The target was a CC/Se motif family (seleno)protein from Solibacillus. Its binding site combined an exposed strand edge with a neighbouring helix and loop.

Target sequence: MHIELDANTKQWIQSKGKPVSVKMIQVTACCAPPVQECMTHFGKPRDLHNYAEFKIDNSAIFVEKYLLRHEKMILKLTGIGIFKTITARFS

Starting binder, a 118-residue nanobody: QVQLVEYGGGSVQAGGYLRLSCVASGSFSEILRQGWYRQAPGKERELVASIFWDGYIRYADSVKGRFTISRDNAKNTVYLQMNSLKPEDTAVYYCAASYFYNANQRYWGQGTQVTVSS

The two are predicted to dock like this:
Amino acid sequence: MHIELDANTKQWIQSKGKPVSVKMIQVTACCAPPVQECMTHFGKPRDLHNYAEFKIDNSAIFVEKYLLRHEKMILKLTGIGIFKTITARFS
Amino acid sequence: QVQLVEYGGGSVQAGGYLRLSCVASGSFSEILRQGWYRQAPGKERELVASIFWDGYIRYADSVKGRFTISRDNAKNTVYLQMNSLKPEDTAVYYCAASYFYNANQRYWGQGTQVTVSS
């Protein structure tokens, strides 16, 4: 899998001084089928054996191993101010 | 250090078959993905087939139904059975692997020539 991120996103990740973790979560709503979506957070995962480590510049990005079947992951900084977050999209 | 060695290349007539093998040195349990890529003269290296740690398999569309990837974990060996070969399959075939602890690094063998004549 190839990881794409722009310079803004790289700099933001580096400024936090922590690794990034990406995992699949299942979102369940009442009276609807479950929906899968990706969750991104700063920090090492607890269950490290379920992740692969990508080394991008001086930052570590951990991706849950079942997501690695995707050929590409795009990390993008979205939002403004205190609402900035990293989103992950796959292709 | 990871080393990958390809075997089984050669020349065949169109409609023929070949079997490639790739022997990896090192620990098999840390391998995320192994596969075969090919590069024809003047073209970019392209994925042919890959197998993931959990046995999930991916093929290029151009080889589906003709090529079969398989793995022998006890021998650290990945195979590519190539049937119904065409002149456009002519390329240098490379074994490749990636690992869980450094997933953006892909390791390559030296390559083996496959030539399919009409």

Residues were numbered sequentially along each chain, not by an antibody scheme. All structures and binding changes were computational predictions, not observations.

At the start, binder Phe100 and Ala103 in CDR3 made backbone hydrogen bonds with target Glu53, and binder Asn104 bonded to the backbone of target Lys55. In CDR1, Leu32 rested on target Leu68. CDR2 surrounded target Arg69 with Phe52, Asp54, Tyr56 and Arg58.

## Trial 1

With binder mutations Tyr56 to Phe, Tyr101 to Ser and Ala103 to Asp in place, predicted binding fell sharply. Tyr56 had lain against target Arg69, Tyr101 had grazed the target strand, and Ala103 had paired with it beside target Phe54. No reliable pose emerged. Charge at the closely packed position 103 may have been costly, but it was not tested alone.

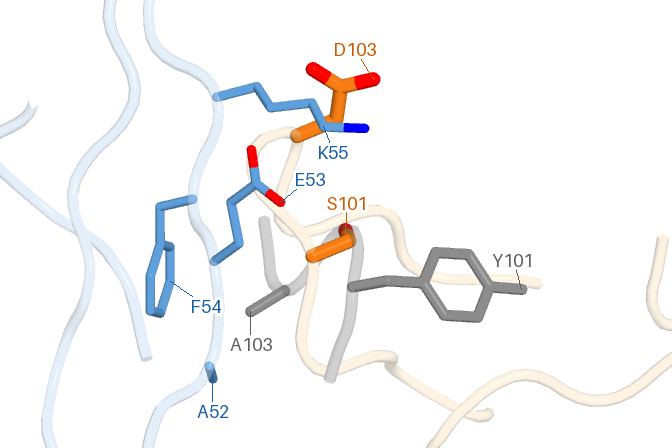
Ala103 to Asp and Tyr101 to Ser overlaid on the earlier pose, with old side chains gray, new ones orange, and target Ala52, Glu53, Phe54 and Lys55 blue. Here and below, any dashes link polar atoms that lie close in one sampled model; the text goes by what most predictions agree on, which may be fewer bonds.

## Trial 2

Glu30 to Asp with Trp53 to Phe left the modelled complex about as stable as the running best, which was kept. Neither acid at position 30 made steady contact. Phe53 met target Lys65 and Tyr66 as tryptophan had, suggesting that the smaller ring sufficed.

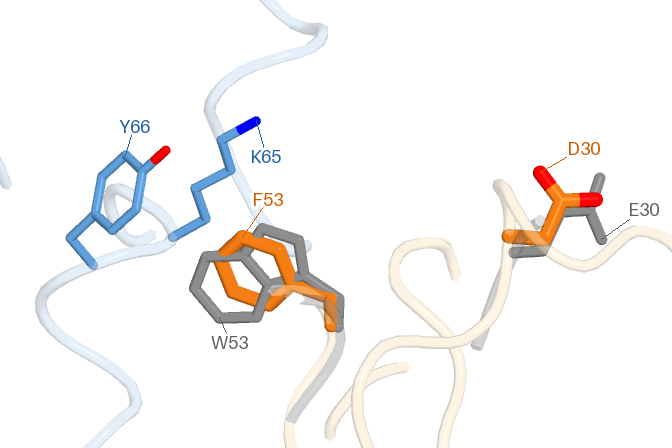
Trp53 to Phe and Glu30 to Asp, with target Lys65 and Tyr66.

## Trial 3

Tyr56 to Asp and Ala103 to Leu: a far worse predicted binder. Its placement was uncertain. Aspartate removed the ring that had covered target Arg69, while leucine may have crowded the spot where alanine met target Glu53 and Phe54.

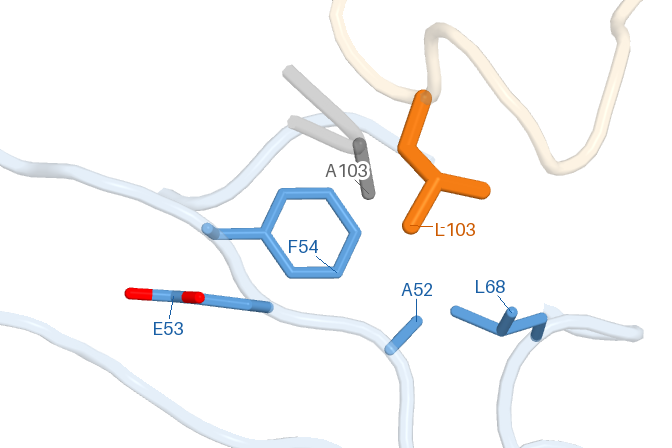
Ala103 to Leu, with target Ala52, Glu53, Phe54 and Leu68.

## Trial 4

The predicted effect of Phe28 to Val, Tyr56 to Phe and Tyr101 to Ser on binding was positive, and all three entered the running best. Phe56 stayed against target Arg69, so the hydroxyl seemed dispensable. Position 28 still lacked steady contact, Ser101 still only brushed target Glu53 and Lys55, and binder Asn102 gained packing on that lysine. Two mutations were shared with trial 1, casting suspicion on Asp103 there.

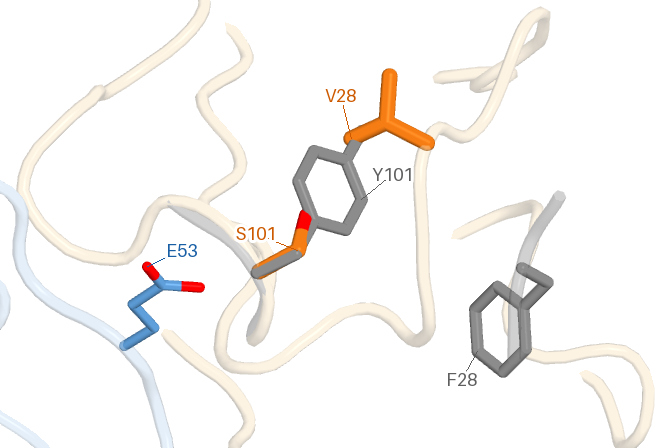
Tyr101 to Ser and Phe28 to Val, with target Glu53.

## Trial 5

With Trp53 to Phe, Ser98 to Gln and Tyr99 to Leu in place, computed binding fell. Phe53 kept target Lys65 and Tyr66, and positions 98 and 99 made no lasting contact before or after. CDR2 gained packing on target Tyr66 and Leu68, but binder Arg33 lost the salt bridge to target Glu71 that it made in the running best, suggesting an indirect cost.

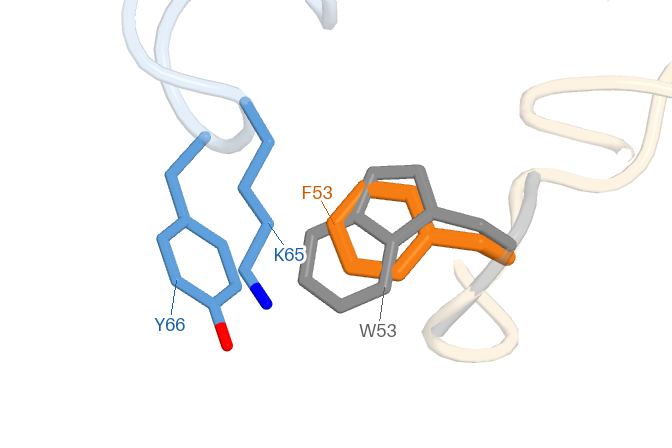
Trp53 to Phe, with target Lys65 and Tyr66.

## Trial 6

Leu32 to Glu, Phe100 to Tyr and Asn102 to Leu greatly destabilized the modelled complex, leaving no dependable pose. Leu32 had touched target Leu68, Phe100 target Ala52 and Lys65, and Asn102 target Lys55. Bringing a charge and a hydroxyl into largely nonpolar packing was a plausible cause.

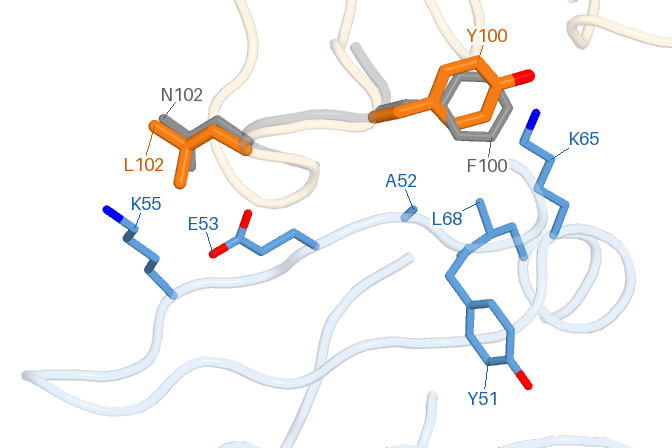
Phe100 to Tyr and Asn102 to Leu, with target Ala52, Lys55, Lys65 and Leu68.

## Trial 7

Leu32 to Met, Phe100 to Tyr and Asn102 to Arg: a much worse binder by prediction. Each new residue kept its predecessor's contacts. Elsewhere, binder Phe52 gained target Leu68, but Arg33 lost target Glu71 and Trp53 lost target Tyr66. Tyr100, shared with trial 6, was a suspect, although positions 32 and 102 had changed both times too.

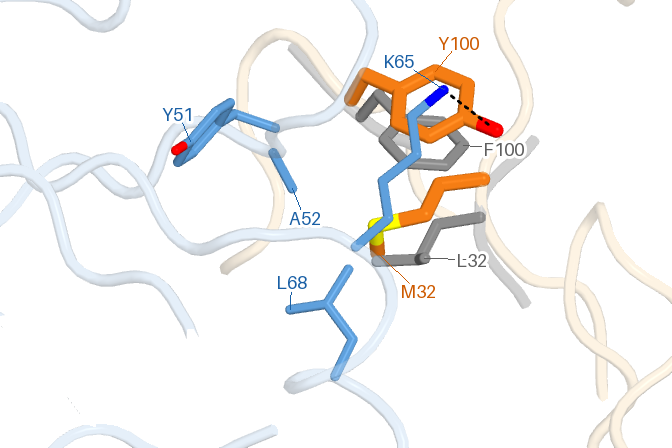
Phe100 to Tyr and Leu32 to Met, with target Tyr51, Ala52, Lys65 and Leu68.

## Trial 8

The computed effect of Trp53 to Phe and Ala103 to Asp on binding was strongly negative. The binder could not be placed reliably. Phe53 had been tolerated against the target helix in trial 2, which pointed to the aspartate. While position 103 lay against target Glu53 and Phe54, a carboxylate there probably faced repulsion and lost hydration.

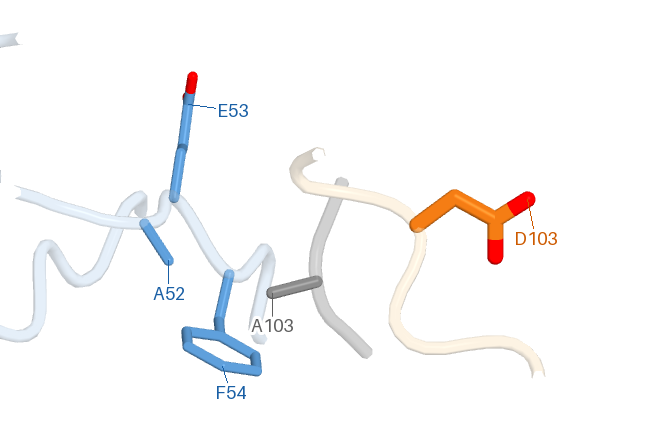
Ala103 to Asp, with target Ala52, Glu53 and Phe54.

## Trial 9

With Arg33 to Glu, Phe52 to Tyr and Tyr99 to Leu in place, predicted binding dropped. The charge reversal removed the salt bridge to target Glu71, a likely cost. Tyr52 still leaned on target Arg69. Leu99 made no steady contact, but it had also appeared in trial 5 and could not be cleared.

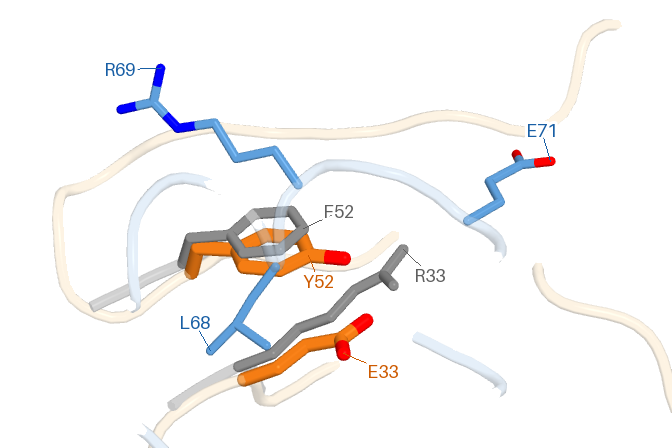
Phe52 to Tyr and Arg33 to Glu, with target Leu68, Arg69 and Glu71.

## Trial 10

Phe52 to Met with Asn104 to Phe severely destabilized the predicted complex, and its geometry was unresolved. Methionine removed a flat ring from target Arg69. Asn104 had touched target Phe54 and hydrogen-bonded to the backbone of target Lys55, a polar role that a phenylalanine side chain could not fill. Either change could have mattered.

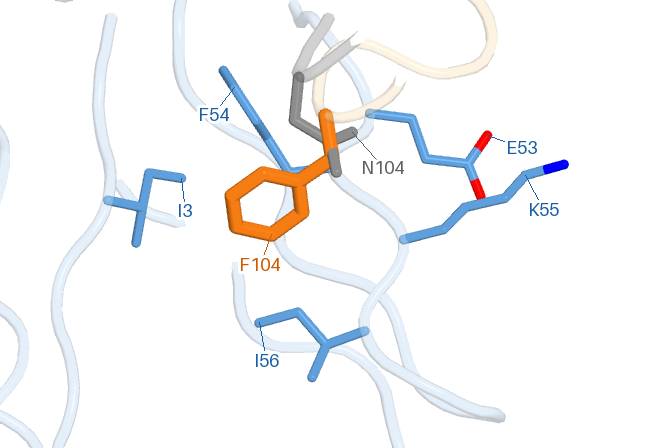
Asn104 to Phe, with target Ile3, Phe54, Lys55 and Ile56.

## Trial 11

Trp53 to Arg, Phe56 to Leu and Asn104 to Asp: a far poorer predicted binder, without a trustworthy pose. The rings against target Lys65, Tyr66 and Arg69 were gone, and arginine brought positive charge toward an already basic patch. Aspartate also lacked the amide that could donate a hydrogen bond to the target Lys55 backbone. These possible costs were not separated.

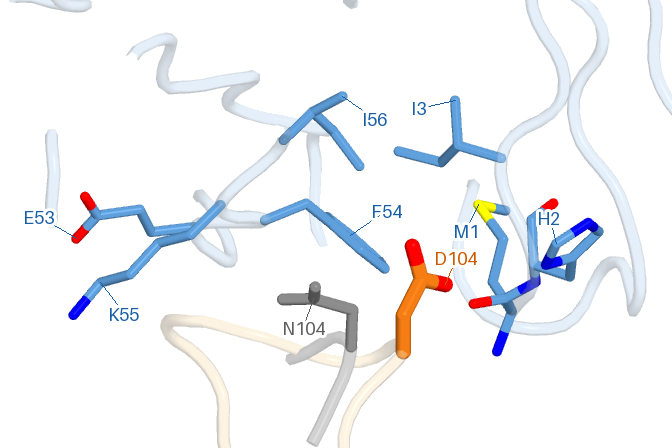
Asn104 to Asp overlaid on the earlier pose, with target Ile3, Phe54, Lys55 and Ile56.

## Trial 12

The effect of Leu32 to Ile, Trp53 to Phe and Ser101 to Lys on predicted binding was positive, and all three joined the running best. Ile32 retained target Leu68, Phe53 retained target Lys65 and Tyr66, and Lys101 only skimmed target Glu53. Binder Phe100 gained packing on target Tyr51, and Asn102 gained a backbone bond with target Glu53. CDR3 appeared better seated, perhaps helped by charge attraction, though no single mutation could be credited.

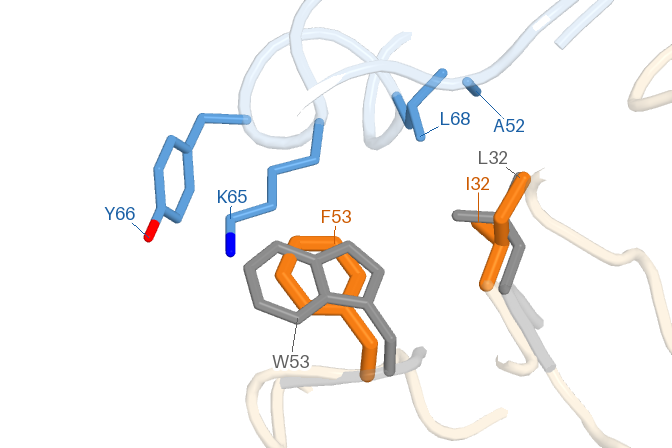
Trp53 to Phe and Leu32 to Ile, with target Ala52, Lys65, Tyr66 and Leu68.

## Trial 13

With Ser98 to Gln, Lys101 to Ser and Ala103 to Asp in place, modelled binding fell steeply. No clear pose remained. Of the replaced residues, only Ala103 had been firmly engaged, with target Glu53 and Phe54. Removing a lysine while adding an aspartate made the loop more negative near that glutamate, a possible source of repulsion.

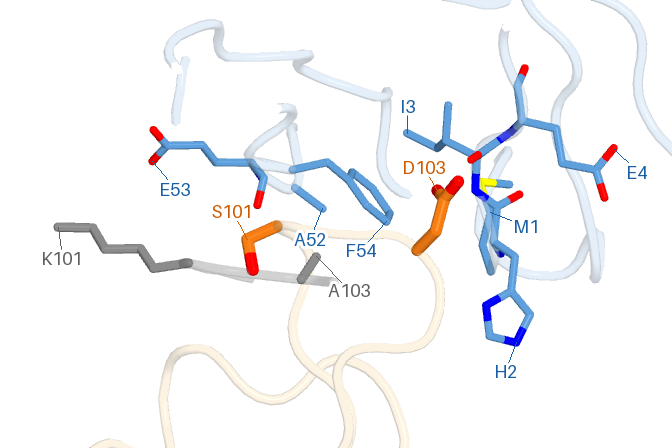
Ala103 to Asp and Lys101 to Ser overlaid on the earlier pose, with target Met1 through Glu4 and Ala52 through Phe54.

## Trial 14

Ser98 to Gln with Ala103 to Asp stabilized the predicted complex, and both passed into the running best. Gln98 reached the backbone of target Met1, where serine had made no contact. Asp103 withdrew from the strand, only grazing target Lys55. Binder Asn102 took over, pairing with the backbones of target Glu53 and Lys55 and touching target Phe54. Binder Asn104 lost its bond to target Lys55, and Phe53 lost target Tyr66.

This rearrangement probably spared the aspartate from burial. Only Lys101 distinguished the design from trial 13, so the lysine mattered greatly here, perhaps by offsetting the new charge.

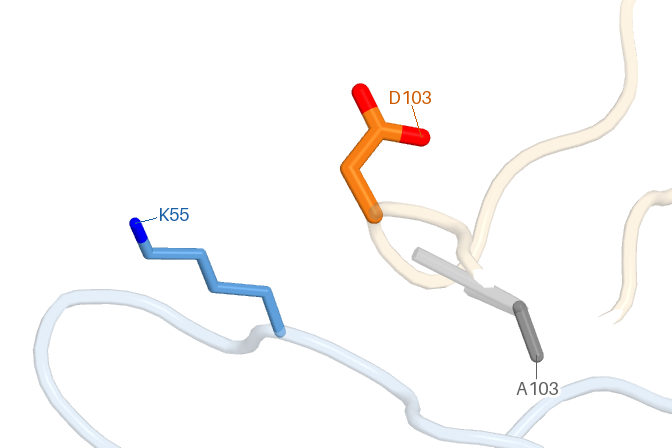
Ala103 to Asp with target Lys55, the old binder overlaid on the new pose.

## Trial 15

Arg58 to Val, Phe100 to His and Asn104 to Arg: a much weaker predicted binder, with no settled pose. Valine could not replace Arg58's bonds to target Glu71 and the target Arg69 backbone. Histidine put a more polar ring among target Tyr51, Ala52, Lys65 and Leu68. Asn104 had by then been hydrogen-bonding with target His2 and Ile3, tucked against target Ile3, Phe54 and Ile56, where arginine was perhaps too large.

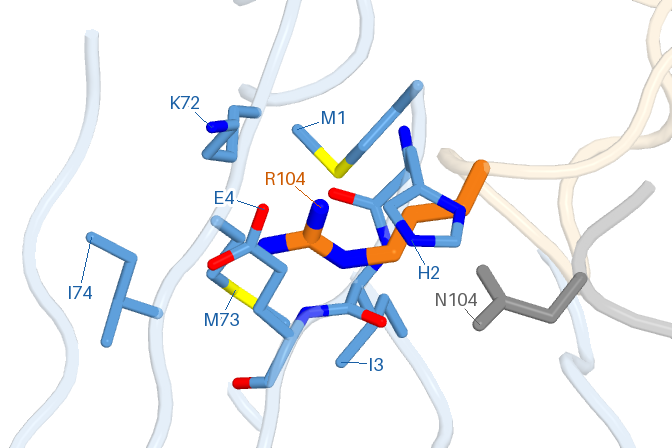
Asn104 to Arg overlaid on the earlier pose, with target Met1 through Glu4 and Lys72 through Ile74.

## Trial 16

The predicted effect of Phe53 to Ile, Phe100 to Ser and Asn104 to Ser on binding was heavily negative, and the pose shifted. Ile53 lost target Lys65, Ser100 kept only that lysine, and Ser104 bonded to target Glu53 instead of His2 and Ile3. Binder Ile32 slid from target Leu68 to Lys65, and Arg58 released target Arg69 and Glu71. New hydrogen bonds from binder Arg33 and Tyr37 apparently could not make up for these losses.

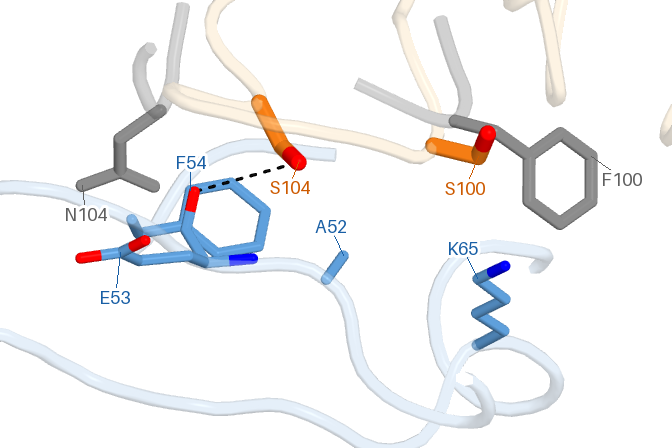
Asn104 to Ser and Phe100 to Ser with target Ala52, Glu53, Phe54 and Lys65, the old binder overlaid on the new pose.

## Trial 17

With Phe56 to Ile, Phe100 to Ile and Asn102 to Arg in place, computed binding fell sharply. No credible pose was found. Branched isoleucines probably substituted poorly for flat rings against target Arg69 and in the target Tyr51 and Leu68 pocket. Arginine may also have disturbed Asn102's pairing with the target strand.

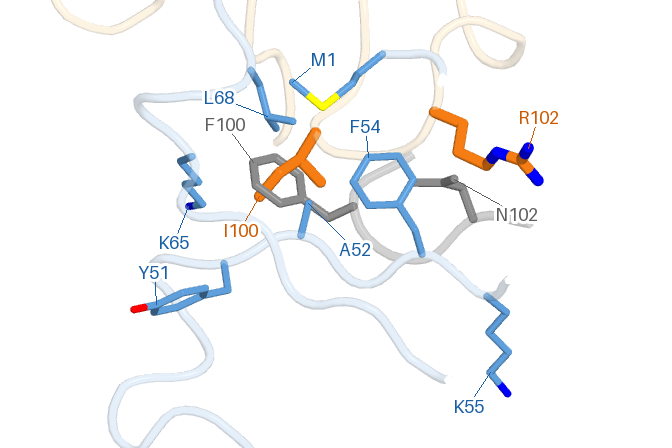
Phe100 to Ile and Asn102 to Arg, with target Tyr51, Ala52, Phe54, Lys55, Lys65 and Leu68.

## The final design

The best design came from trial 14 and was predicted to bind far better than the start, with a confidently modelled interface. It carried Phe28 to Val, Leu32 to Ile, Trp53 to Phe, Tyr56 to Phe, Ser98 to Gln, Tyr101 to Lys and Ala103 to Asp.

Final sequence: QVQLVEYGGGSVQAGGYLRLSCVASGSVSEIIRQGWYRQAPGKERELVASIFFDGFIRYADSVKGRFTISRDNAKNTVYLQMNSLKPEDTAVYYCAAQYFKNDNQRYWGQGTQVTVSS

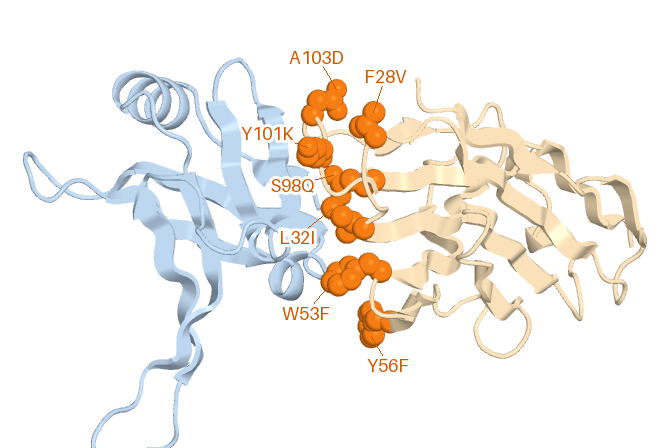
The final complex, with the target pale blue, the binder pale orange and side chains changed from the start as orange spheres.

Along the target strand, the predictions favored backbone pairing through binder Phe100 and Asn102, with the Phe100 ring between strand and helix and the amides Gln98 and Asn104 engaging the target's N-terminus. Nearby, they favored an aliphatic residue at binder position 32 for target Leu68, aromatics at 52, 53 and 56 for target Lys65 and Arg69, Asp54 opposite target Arg69, and Arg33 and Arg58 opposite target Glu71.

They disfavored designs that replaced Phe100, Asn102 or Asn104, stripped the CDR2 rings, or removed those arginines, although such mutations always came in combination. At binder position 103, leucine fared poorly in its only trial, and aspartate was favored only alongside Gln98 and Lys101, when it had moved off the strand.